Researcher: The target is a YCII-related domain-containing protein from Spirosoma, possibly just one domain of it: MKYVIHAYDHPASLDRRMAVRPAHLDYVRQLKANGQFILGGALLDPDGQMIGSMLMLELESDEQLRQYLLTDPYIVERVWDRIDVKPFRQADV

The starting binder is a nanobody, numbered sequentially along its chain: QVQLQESGGGLVQPGGSLRLSCAASGTTSMRFIMGWYRQAPGKERELVASIISDDYSLYAESVEGRFTISRDNVKNTLYLQMNSLKPEDTAMYYCRDERTKSWGQGTQVTVSS

How does it sit?

Modeller: Structures and outcomes here are computed, so every gain or loss in binding is a prediction. The binder's CDR1 residues F32 and I33 rest against target L70 and nearby hydrophobic side chains. In CDR2, Y56 packs against target Y3, D62, L65, V85 and P87 and hydrogen-bonds to D62. The target's helical R66 takes hydrogen bonds from binder Y37 and S50, and a salt bridge from E98 in CDR3.

Researcher: What do F32Y, S53V and R99L do together?

Modeller: That mutant scores below the start. Y32 trades target L70 for L69. V53 in CDR2 and L99 in CDR3 lose hydrogen bonds to the backbones of target V85 and W80 respectively, which their hydrocarbon side chains cannot make.

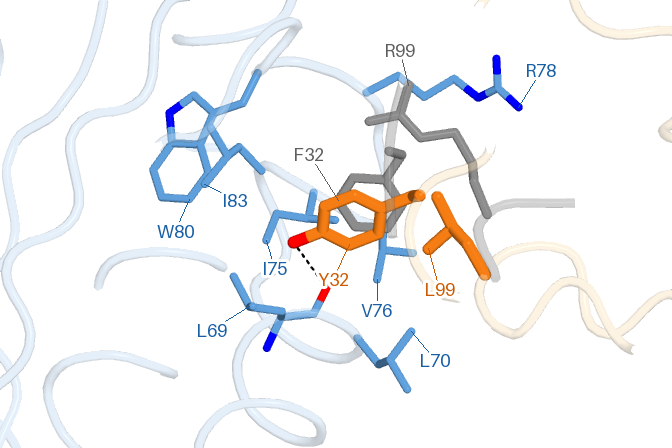
F32Y and R99L near target L69, I75 and R78, with old side chains gray, new ones orange and target residues blue. Each close-up shows one of several predicted models, with close polar atoms joined by dashes; the discussion ignores those that don't recur across predictions.

Researcher: And F32T with D55G?

Modeller: It ranks worse than the start. The small, polar threonine gives up the packing on target L70, I75 and I83, while glycine removes a CDR2 salt bridge to target K86. Either loss could matter.

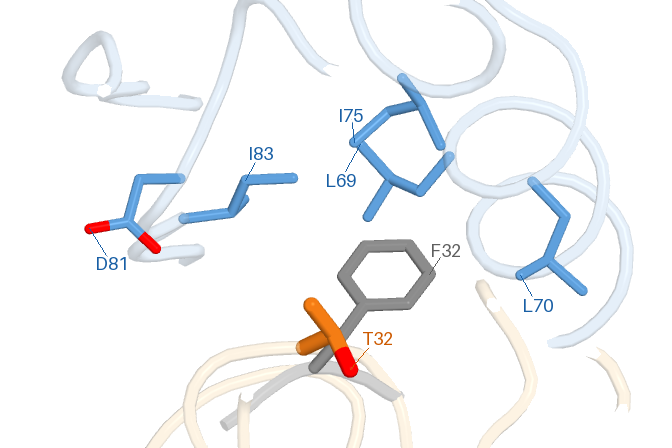
F32T beside target L70, I75 and I83.

Researcher: What about F32W, S50Y and Y56W?

Modeller: That scores far below the start, with no reliable pose. Three contacting side chains grow at once, so crowding is plausible but unconfirmed.

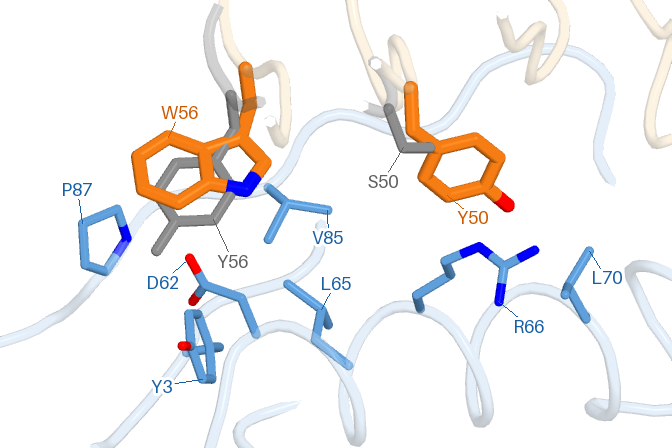
Y56W and S50Y with target Y3, D62 and R66.

Researcher: How do R31Q, S50G and S53H fare?

Modeller: They rank worse than the start. CDR1 position 31 had little contact to lose, but G50 lacks the hydroxyl that bonded to target R66. H53 only brushes the strand where serine made a hydrogen bond, and binder F32 leaves target L70.

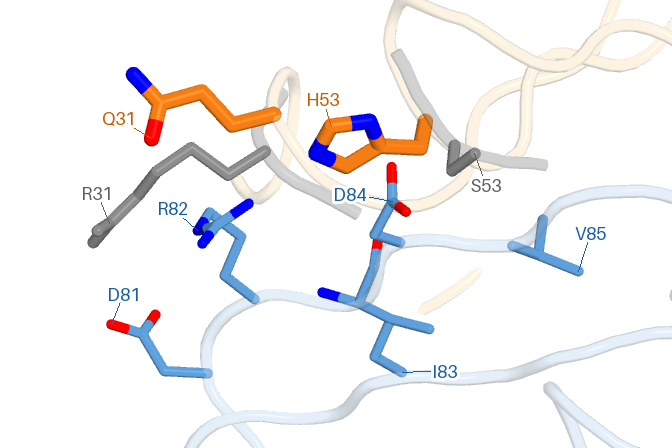
S53H and R31Q along target D81 to V85.

Researcher: And F32I with S53G?

Modeller: This scores above the start and becomes the best design so far. I32 keeps target I75 and I83 and exchanges L70 for D81 and R82. G53 hardly makes contact, but binder D54 gains a salt bridge to target R82 and a backbone hydrogen bond with I83, and binder R31 packs on R82. Smaller side chains may let both loops settle against that strand, offsetting hydrogen bonds lost from binder S50 and R99.

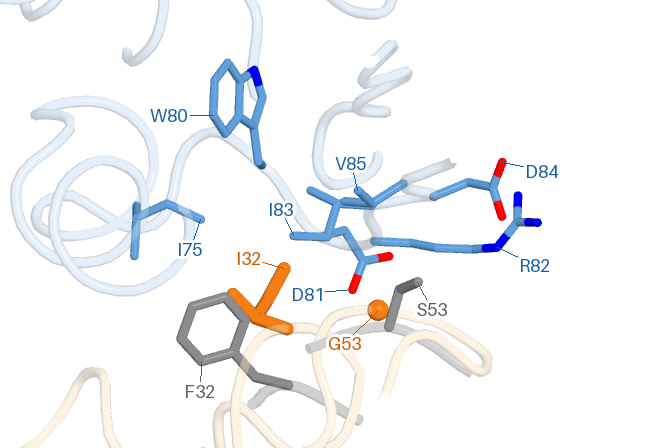
F32I and S53G beside target I75, D81, R82 and I83.

Researcher: What happens on adding I52M and D55K?

Modeller: The mutant ranks better still, and both mutations carry forward. The longer, flexible M52 in CDR2 adds target L69 to L65 and R66. K55 has no lasting contact: the salt bridge to target K86 goes, but so does a likely repulsion from D84. Binder R31 takes over the backbone bond to target I83 from D54, which also loses its salt bridge. R31 pairs with target D81 too, and binder I32 reaches target W80.

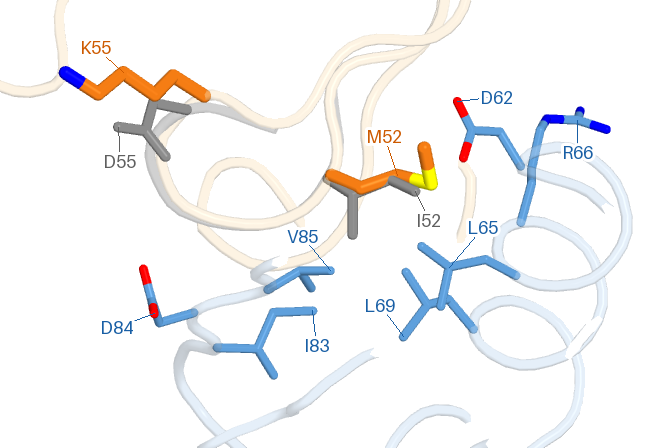
I52M and D55K with target L65, R66, L69 and D84.

Researcher: What about G53N and L58F?

Modeller: They rank far worse than the best design so far. No dependable pose emerges, so contacts cannot show whether the added bulk at 53 or the ring at 58 is responsible.

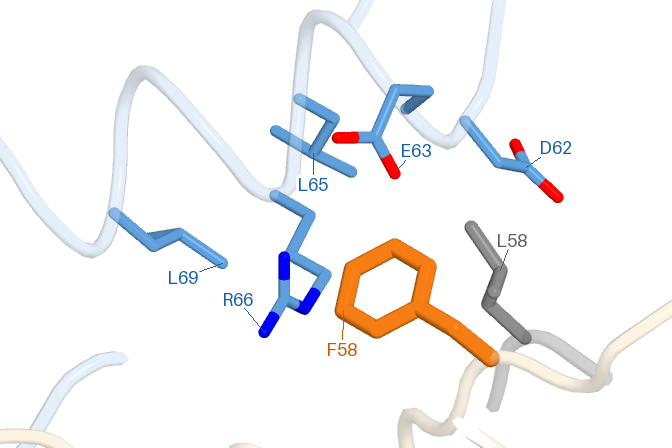
L58F near target D62, E63 and R66.

Researcher: And I33V with R99L?

Modeller: That scores below the best design so far. The shorter V33 swaps target R66 for L69, and L99 leaves target R78 for L70, keeping I75. Binder R31 also loses its backbone bond to target I83. Removing a like-charge pairing with R78 brings no net gain here.

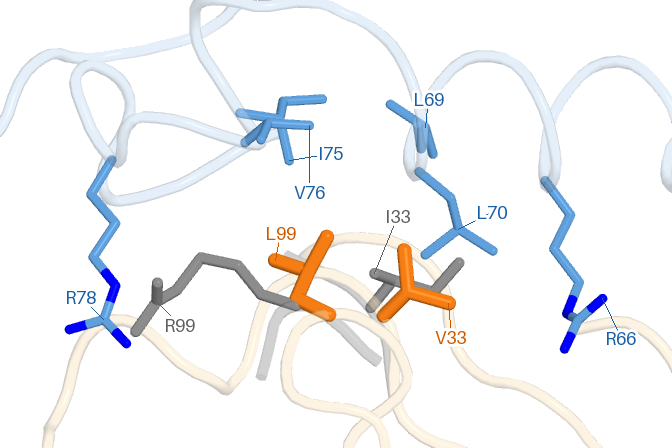
R99L and I33V with target R66, L70, I75 and R78.

Researcher: How about I32Y, L58F and R99M?

Modeller: The mutant ranks far worse, and its placement is uncertain. Both mutants carrying L58F lack a trustworthy pose, which makes that ring suspect, though it never appears alone.

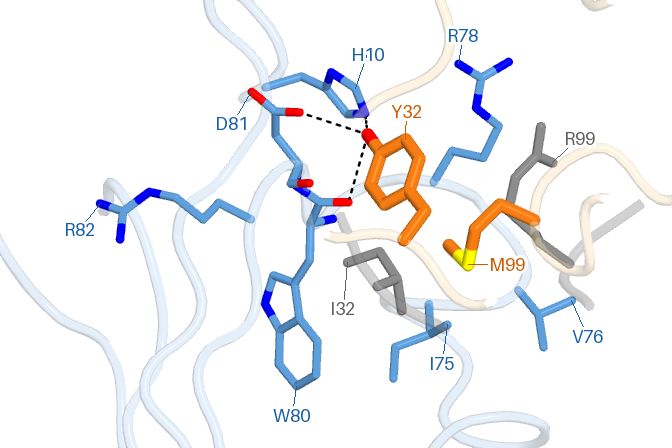
I32Y and R99M near target I75, R78 and W80.

Researcher: What do S50P and R99S give?

Modeller: A mutant scoring far below the best design so far. P50 packs on target R66, but proline may strain the binder's backbone. S99 loses the packing on target I75 and R78, and binder R31 loses its bonds to target D81 and I83.

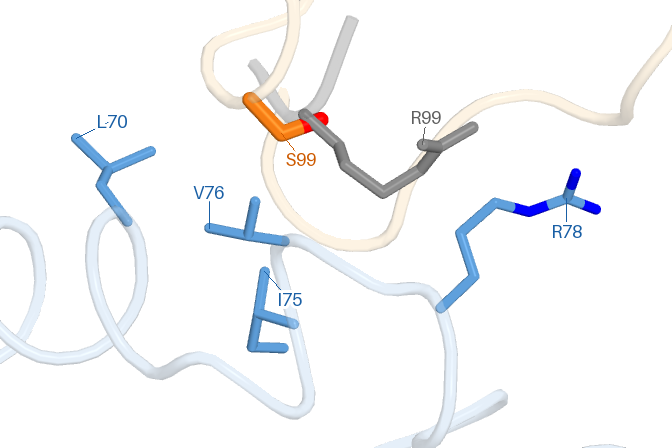
R99S with target L70, I75 and R78.

Researcher: And T27G with S50L?

Modeller: It ranks far worse, and the binder shifts position. G27 in CDR1 loses threonine's packing on target R78, while L50 finds no stable partner. Binder R31 lets go of target D81, R82 and I83, and new contacts from binder M30 and D54 to I83 apparently fail to compensate.

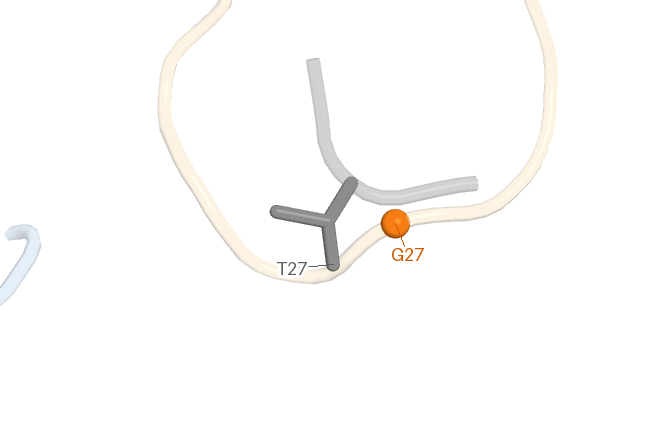
T27G, with the old binder overlaid on the new pose and no target residue near enough to draw.

Researcher: What about Y56R and L58I?

Modeller: That pair scores far below the best design so far. R56 forms a salt bridge with target D62 but drops L65 and V85, while I58 adds target R66. The likely reading is that a charge pair cannot replace tyrosine's ring in this largely hydrophobic patch, although I58 may contribute.

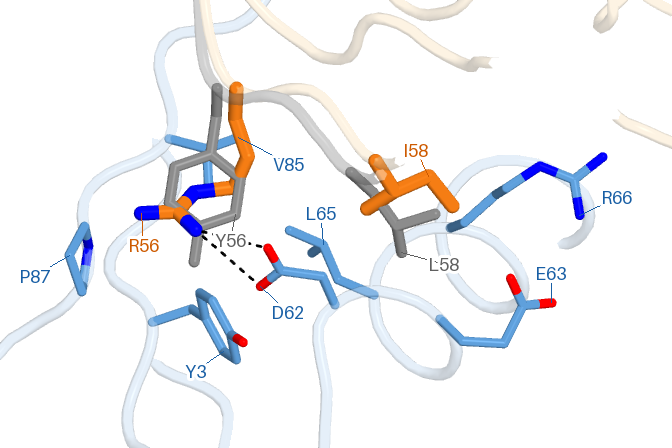
Y56R and L58I with target D62, L65, R66 and V85.

Researcher: How do G53Q and D54E do?

Modeller: They rank far worse. Q53 hydrogen-bonds to the backbone of target I83 and packs on V85, and E54 has no steady partner. Meanwhile binder R31 loses its own bond to I83, and binder I32 leaves target I75. The new CDR2 contacts may come at CDR1's expense.

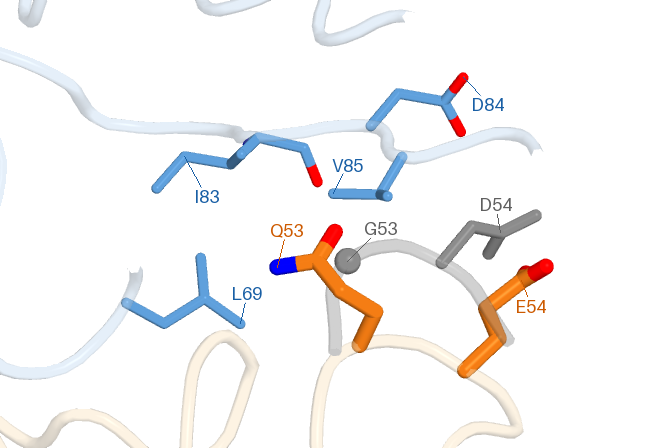
G53Q and D54E beside target I83, D84 and V85.

Researcher: And I32L with S50G?

Modeller: This scores below the best design so far. Leucine, the same size as isoleucine but branched differently, keeps most contacts yet misses target W80. G50 gives up only a faint touch on target R66. Binder R31's backbone bond and Y56's packing on target L65 also disappear, hinting that shape matters beyond hydrophobicity.

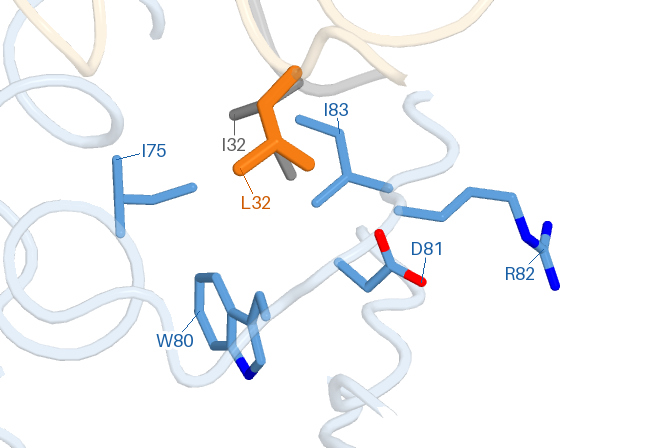
I32L with target I75, W80 and I83.

Researcher: What about R31Y, I32Q and M52W?

Modeller: The mutant ranks far worse, without a credible pose to explain it. Three well-engaged side chains change together, so none can be singled out.

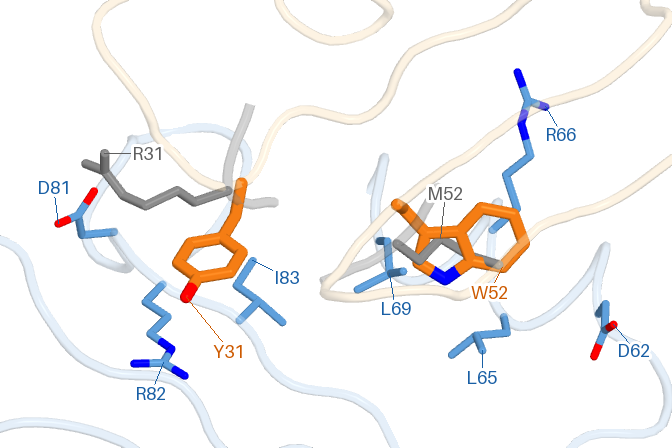
M52W and R31Y with target L65, L69, D81 and R82.

Researcher: And S29F, M30Q and L58M?

Modeller: This scores above the best design so far and replaces it. Neither CDR1 position holds a contact before or after. M58 extends from target D62 to E63 and R66, perhaps because a flexible chain can follow the helix surface. The CDR1 mutations could still act indirectly. The gain comes despite binder R31 losing its salt bridge to target D81 and sitting near the like-charged R82.

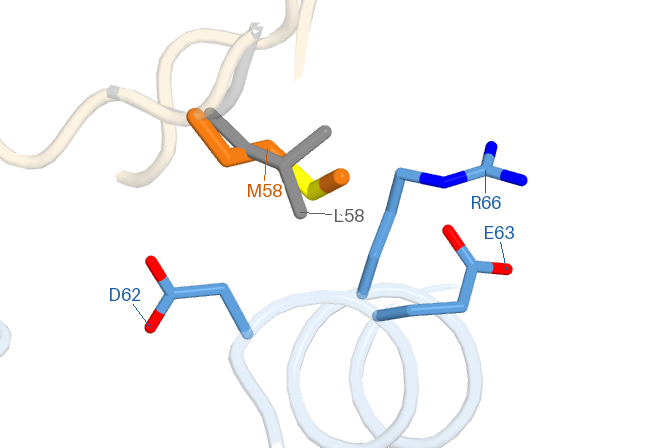
L58M against target D62, E63 and R66.

Researcher: What do D54F, R99D and T100W do?

Modeller: They score far below that design. F54 only grazes target I83, as aspartate did. In CDR3, W100 packs on target R78 and D99 makes a backbone hydrogen bond to it, but the packing of position 99 on target I75 goes. Binder R31 again loses target R82 and I83, which may outweigh the gains.

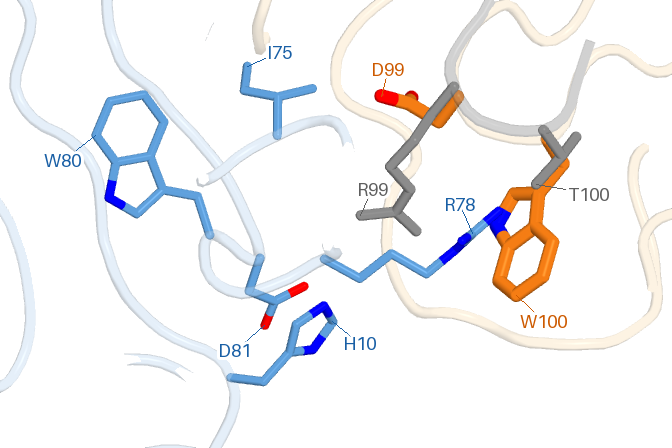
R99D and T100W near target I75, R78 and W80.

Researcher: Which design is best overall?

Modeller: The one carrying S29F, M30Q, F32I, I52M, S53G, D55K and L58M. It ranks far better than the start, with a confidently predicted interface: QVQLQESGGGLVQPGGSLRLSCAASGTTFQRIIMGWYRQAPGKERELVASIMGDKYSMYAESVEGRFTISRDNVKNTLYLQMNSLKPEDTAMYYCRDERTKSWGQGTQVTVSS

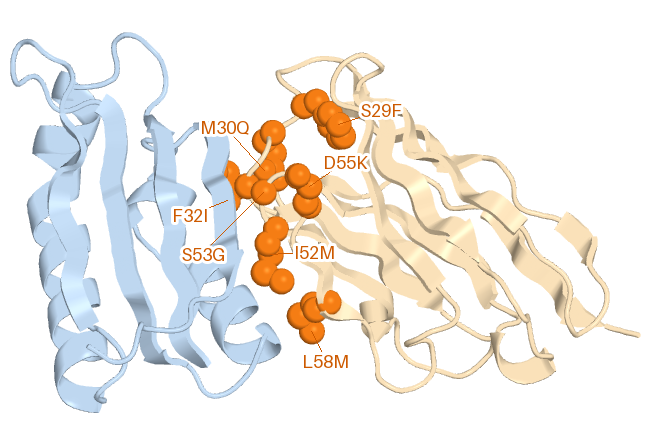
The whole final complex, with the target pale blue, the binder pale orange and side chains that differ from the start as orange spheres.

Researcher: So what does this target want from a binder?

Modeller: The predictions favor gripping both its strand edge and its helical face, though mutations always came in groups, so individual preferences are inferences. At the strand, they favor binder R31 with its backbone bonded to target I83, a compact isoleucine at 32 against target I75 and W80 through I83, and glycine at 53.

On the helical face, they favor flexible methionines at binder 52 and 58, I33 and framework L47 against target R66, and E98 pairing with its charge. Binder Y56 supplies a ring for the patch around target L65 and V85, plus a hydrogen bond to D62. Binder R99 is worth keeping against target I75 and R78 despite the like charge.

They disfavor aromatic rings at binder 32, 52 and 58, replacing S50, and new salt bridges or hydrogen bonds that cost existing packing or dislodge CDR1 from the strand.